Our target is BolA-like protein 3.

Its sequence is: MSWVIRLLRKSGILLLSRTRNFASGTDGEIKITQILKEKFPLASSVKVVDISGGCGAMYEIHIESEEFKEKKIVQQHQMINQALENEIKDMHGLRIFTSVPKR

The starting minibinder is: MSIRVGNYRAYFDVLEFPIPAKDMAWFMLYFYAKRDGSEEEIEGPSKLMKFKSREEALAAAERYAREHAERLIAQ

Here is the predicted structure of the unmutated complex.
Amino acid sequence: MSWVIRLLRKSGILLLSRTRNFASGTDGEIKITQILKEKFPLASSVKVVDISGGCGAMYEIHIESEEFKEKKIVQQHQMINQALENEIKDMHGLRIFTSVPKR
Amino acid sequence: MSIRVGNYRAYFDVLEFPIPAKDMAWFMLYFYAKRDGSEEEIEGPSKLMKFKSREEALAAAERYAREHAERLIAQ
């Protein structure tokens, strides 16, 4: 029964997330998040999602930072791409969302 | 570059990034839409992707720009 398999997989995932061990994010998501937080220390929000089913081929990045203030969108994305230059080489693509905090 | 999509005009462009890629090049795809009678630029999600040529990157950016405008119309 396919729905039973889905329920068992969800339960297993939830059970693993109860531990304080690193179990919820992929290694790639955490690595990229860490690099972005290091390169953009004023970022108010950094979210990285592997959208390739955990294969590390495609990521969606949401980053909100004061460091983007008064910069054109191309400049904002260049800063991200330069920060991730070594990681991008192993990817098939990125989806990038940038914003400036309202305050 | 731009295309008309209903009561929107969808704009798109690409920019090559100098990141190593074997037989390809990395391009940032930008696109946004403007509704007729509005100055608001409604941006779509920018994409970094590999293509064999600028022409192929532009064709993809146009497709994404059209899809972006179509989603705005459907809302």

All the structures and binding effects here are computed predictions, and none has been measured.

We begin with F17L/L48V, and predicted binding goes up sharply. The starting binder has no reliable placement on the target, but this variant has one. Its L17, in a loop, rests against the target's helical N81. Its V48, in the fourth strand, packs against the target's strand residue L94, and their backbones share a hydrogen bond. We can't divide the credit between the mutations, and both go forward in the parent, our best design so far.

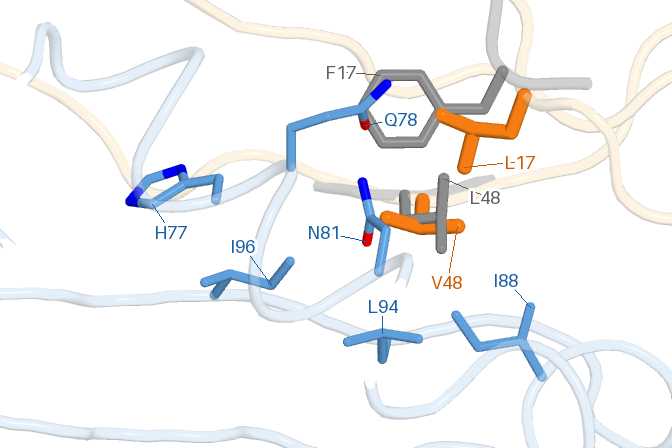
F17L/L48V, with old side chains in gray, new ones in orange, and target residues H77, Q78, N81, I88, L94 and I96 in blue. Each close-up shows one of several predicted models, with close polar atoms joined by dashes; some don't hold up in repeat predictions, and the text doesn't count them.

In the modelled complex, the next step, L17I/P18I, reduces affinity. Isoleucine at binder position 17 still meets the target's N81, while its loop neighbor at 18 makes no lasting contact as either residue. The contacts don't explain the loss, though new branching or the missing proline might alter the loop's shape.

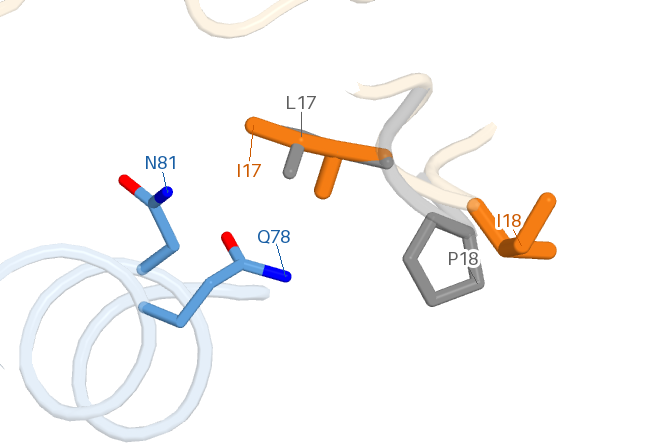
L17I/P18I, shown with the target's Q78 and N81.

Predicted binding with V48H worsens greatly. Where valine sits against the target's L94, we now have a larger, polar ring, and the binder no longer docks convincingly. Histidine probably suits neither the space nor the hydrophobic neighbor.

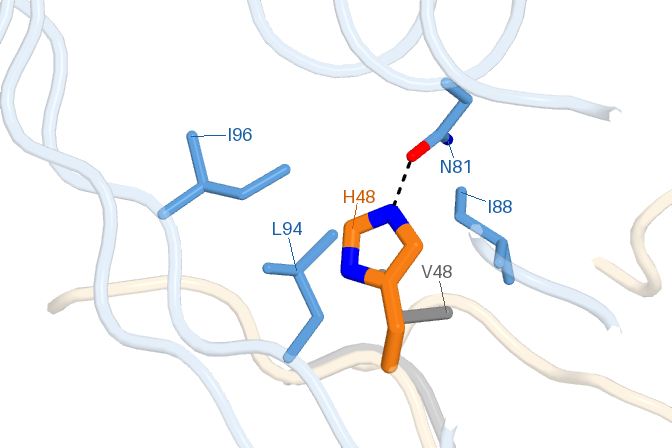
V48H among the target's N81, I88, L94 and I96.

Now we evaluate S46Y, which is expected to bind far more weakly than the parent. The binder's S46, also in the fourth strand, packs against and hydrogen-bonds to the target's H77, while its backbone pairs with the target's I96. With tyrosine, no dependable pose emerges, suggesting there is too little room for a ring.

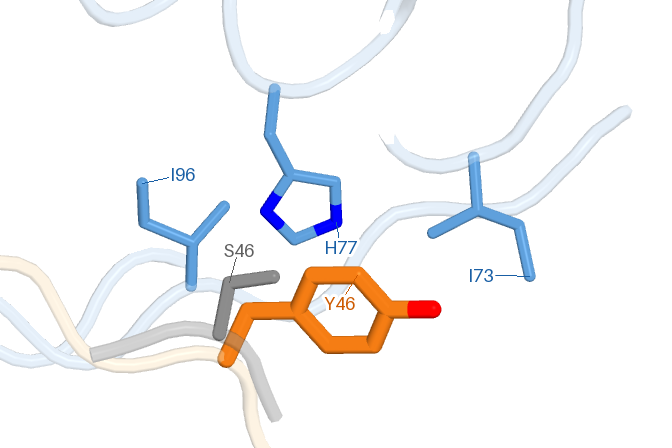
S46Y with target residues I73, H77 and I96.

On to M49V, where predicted binding stays about level. Methionine at this strand position only grazes the target's H92, and valine brushes H92 and G93. There seems to be little to gain or lose from such light contact, and we keep methionine.

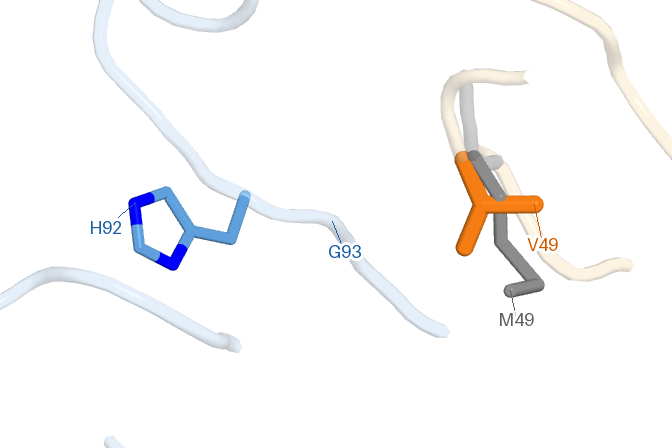
M49V beside the target's H92 and G93.

The pair I19M/M49L lowers the computed affinity. The binder's loop residue I19 lies against the target's helical E85, I88 and K89, and methionine keeps the first two but loses K89. Leucine at 49 merely skims the target's M58, H92 and G93. The lost packing is a plausible cause, although this step doesn't isolate it.

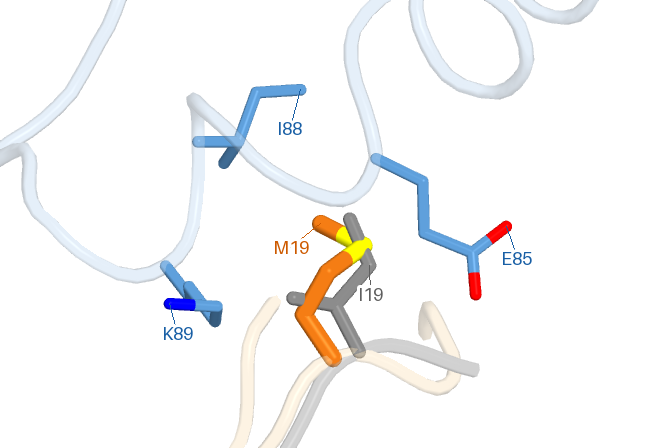
I19M with the target's E85, I88 and K89.

Binding with V48F is predicted to worsen dramatically. Valine's packing and backbone bond with the target's L94 give way to an uncertain pose. Phenylalanine is thoroughly hydrophobic, so a greasy side chain is apparently not enough here, and size probably matters too.

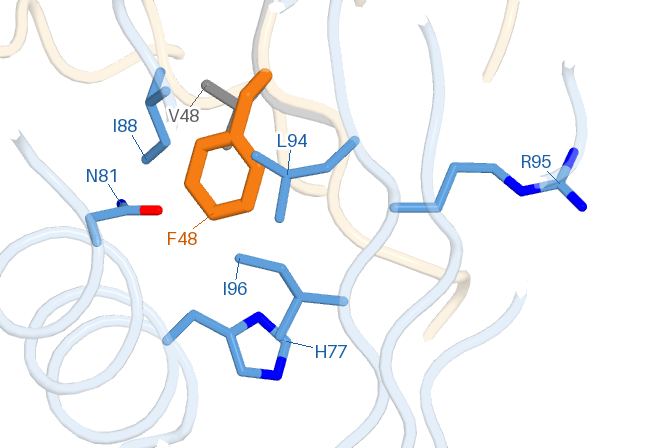
V48F laid onto the parent's pose, with target residues H77, N81, I88, L94, R95 and I96.

Next we try S46T, and the modelled binding is far weaker than the parent's. Threonine keeps the hydrogen bonds to the target's H77 and I96 and adds packing on I96, while the binder's M28 gains contact with the target's Q78. Those contacts don't account for the drop. Perhaps even one extra methyl group strains the fit between the strands.

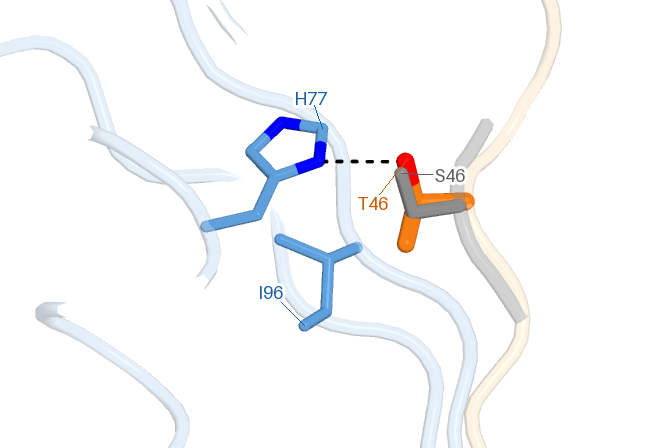
S46T alongside the target's H77 and I96.

Consider P45G: predicted binding goes up. Proline in this binder loop leans on the target's F97, whereas glycine only brushes H77, I96 and F97. So we have less packing and a better result. Glycine's flexibility may let the adjoining strand settle more comfortably against the target. P45G joins the parent.

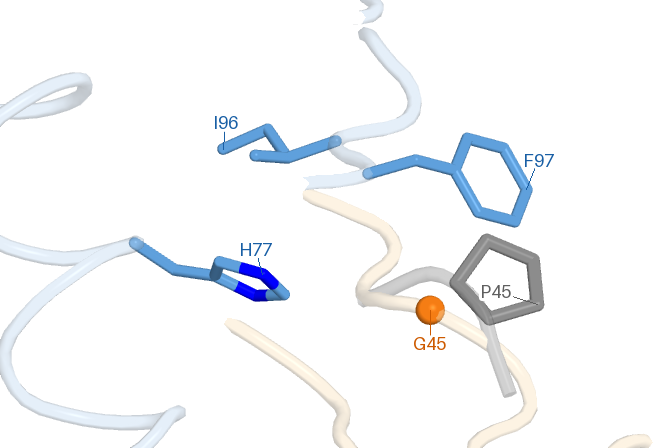
P45G near target residues H77, I96 and F97.

For the modelled complex, E43H is an affinity-enhancing mutation. Both glutamate and histidine at this loop position pack against the target's helical I73, so the contacts alone offer no explanation. One possibility is that a mostly neutral side chain is easier to hold against isoleucine than a charged one. We carry H43 forward.

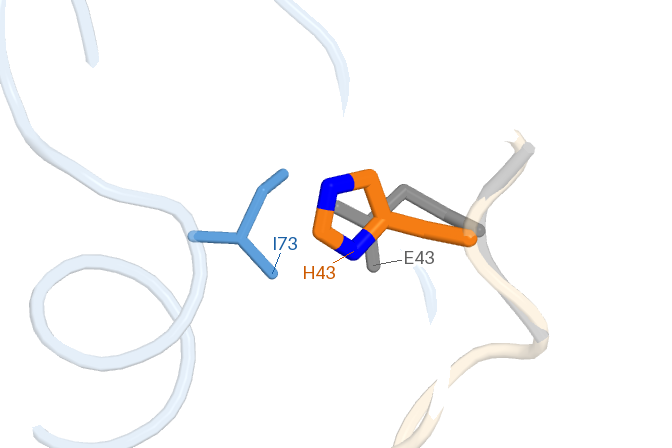
E43H next to the target's I73.

With S46N, computed binding worsens steeply. Asparagine reproduces serine's contacts, with packing and a hydrogen bond to the target's H77 and a backbone bond to its I96. The cause isn't visible in these contacts, but tyrosine, threonine and asparagine are all larger than serine, which points to a tight space.

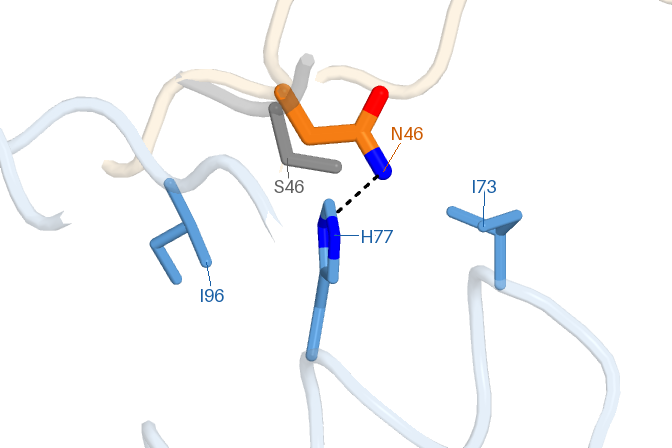
S46N with the target's I73, H77 and I96.

We evaluate K47Y, and this binder is expected to bind about as strongly as the parent. The binder's K47, in the fourth strand, lies against the target's R95, bringing two positive charges close. Tyrosine removes that pairing, keeps the packing and adds a hydrogen bond to R95. Attractive as that sounds, it brings no clear benefit, so lysine stays.

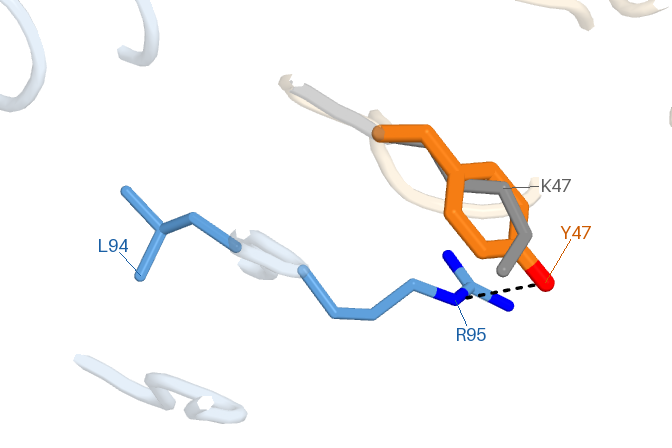
K47Y beside target residues L94 and R95.

Turning to V48W, predicted binding goes down a long way. Tryptophan keeps the backbone bond and packing with the target's L94 and also reaches H77, I80, N81, I88 and I96. But look at the rest of the binder: L17 loses the target's N81, I19 loses its E85, and W26 trades its K89 for G93. The large ring seems to win its own contacts by displacing those of its neighbors.

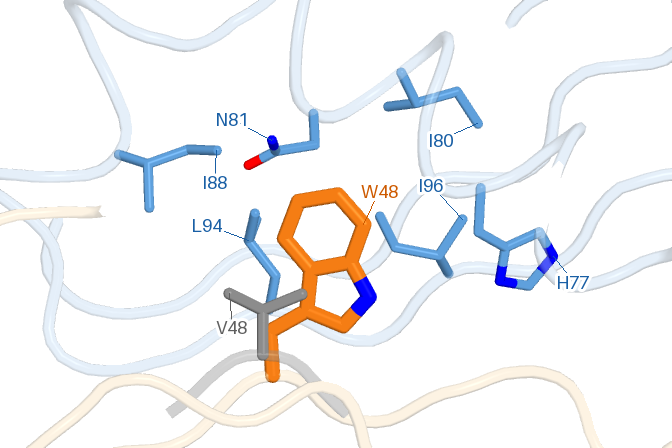
V48W among the target's H77, I80, N81, I88, L94 and I96.

In the computed complex, L17T reduces affinity. Leucine packs against the target's N81, which the shorter, polar threonine hardly reaches. Elsewhere, the binder's W26 and V48 pick up the target's G93 and N81 respectively, while its M28 loses the target's V74. Leucine's reach and shape probably help seat this loop on the helix.

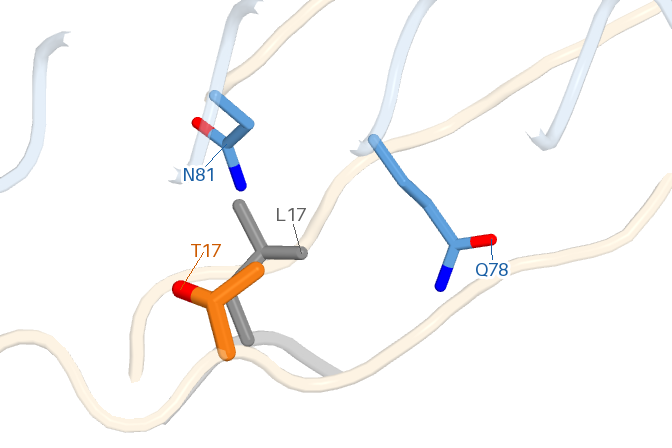
L17T near the target's Q78 and N81.

Predicted binding with H43F worsens severely. Phenylalanine retains histidine's contact with the target's I73 and adds H77. Meanwhile the binder's M28 comes off the target's V74, and its S46 loses the backbone bond to the target's I96. The bigger, nonpolar ring may shift the binder enough to disturb the strand pairing.

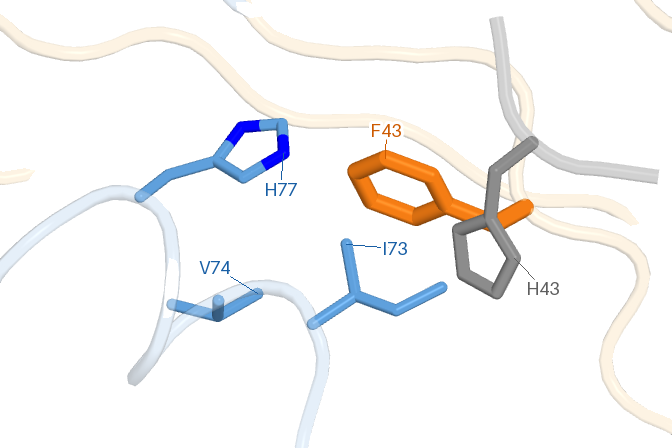
H43F with target residues I73, V74 and H77.

We try K47I, which is predicted to bind about as well as the parent. Isoleucine packs against the target's R95 as lysine does, without the positive charge. As with tyrosine, removing that charge makes little difference, suggesting the repulsion costs little. The parent keeps K47.

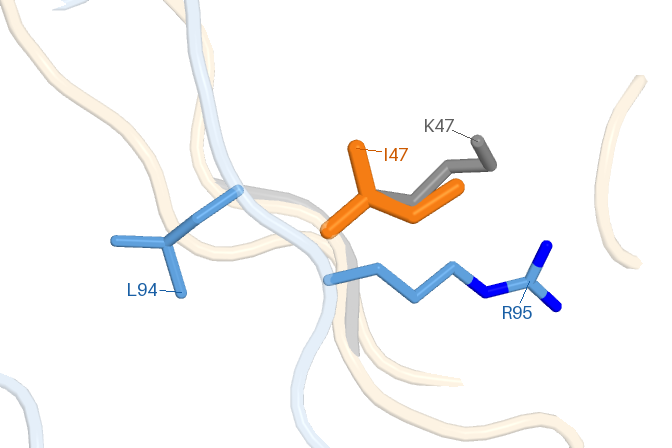
K47I alongside the target's L94 and R95.

The best design of the series therefore carries F17L/E43H/P45G/L48V. It has a confidently modelled interface and ranks far above the start in predicted binding.

Its sequence is: MSIRVGNYRAYFDVLELPIPAKDMAWFMLYFYAKRDGSEEEIHGGSKVMKFKSREEALAAAERYAREHAERLIAQ

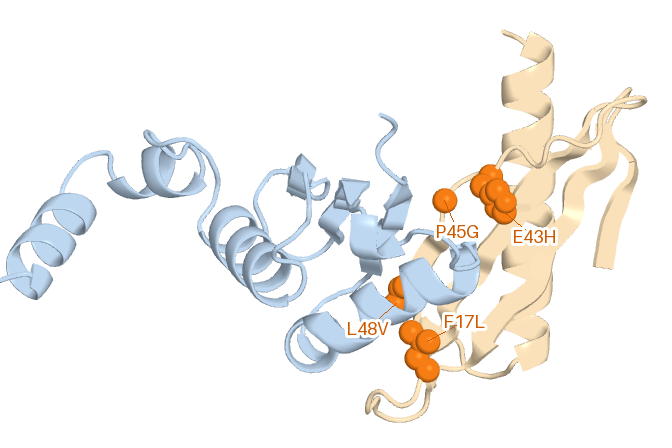
The whole final complex, with the target in pale blue, the binder in pale orange, and side chains that differ from the start as orange spheres.

So what does this target want? The predictions favor a binder strand that pairs with the target's L94 and I96 through compact residues: valine at binder position 48, and serine at 46, which also hydrogen-bonds to the target's H77. In the loop leading into that strand, they favor glycine at 45 and histidine at 43, against the target's I73, while the binder's G44 makes a backbone hydrogen bond to the target's R95.

Along the target's helices, they favor aliphatic side chains, with the binder's L17 on N81 and, less certainly, its I19 on E85, I88 and K89. The binder's L15, W26, M28 and Y30 complete the packing, though no step varies them. Binder positions 47 and 49 tolerate the single mutations tried.

Above all, the predictions argue against anything larger than serine at 46, rings at 48 and phenylalanine at 43, and also against threonine at 17. They favor side chains that leave the strand pairing and the surrounding packing undisturbed, even when a bulkier one would touch more of the target.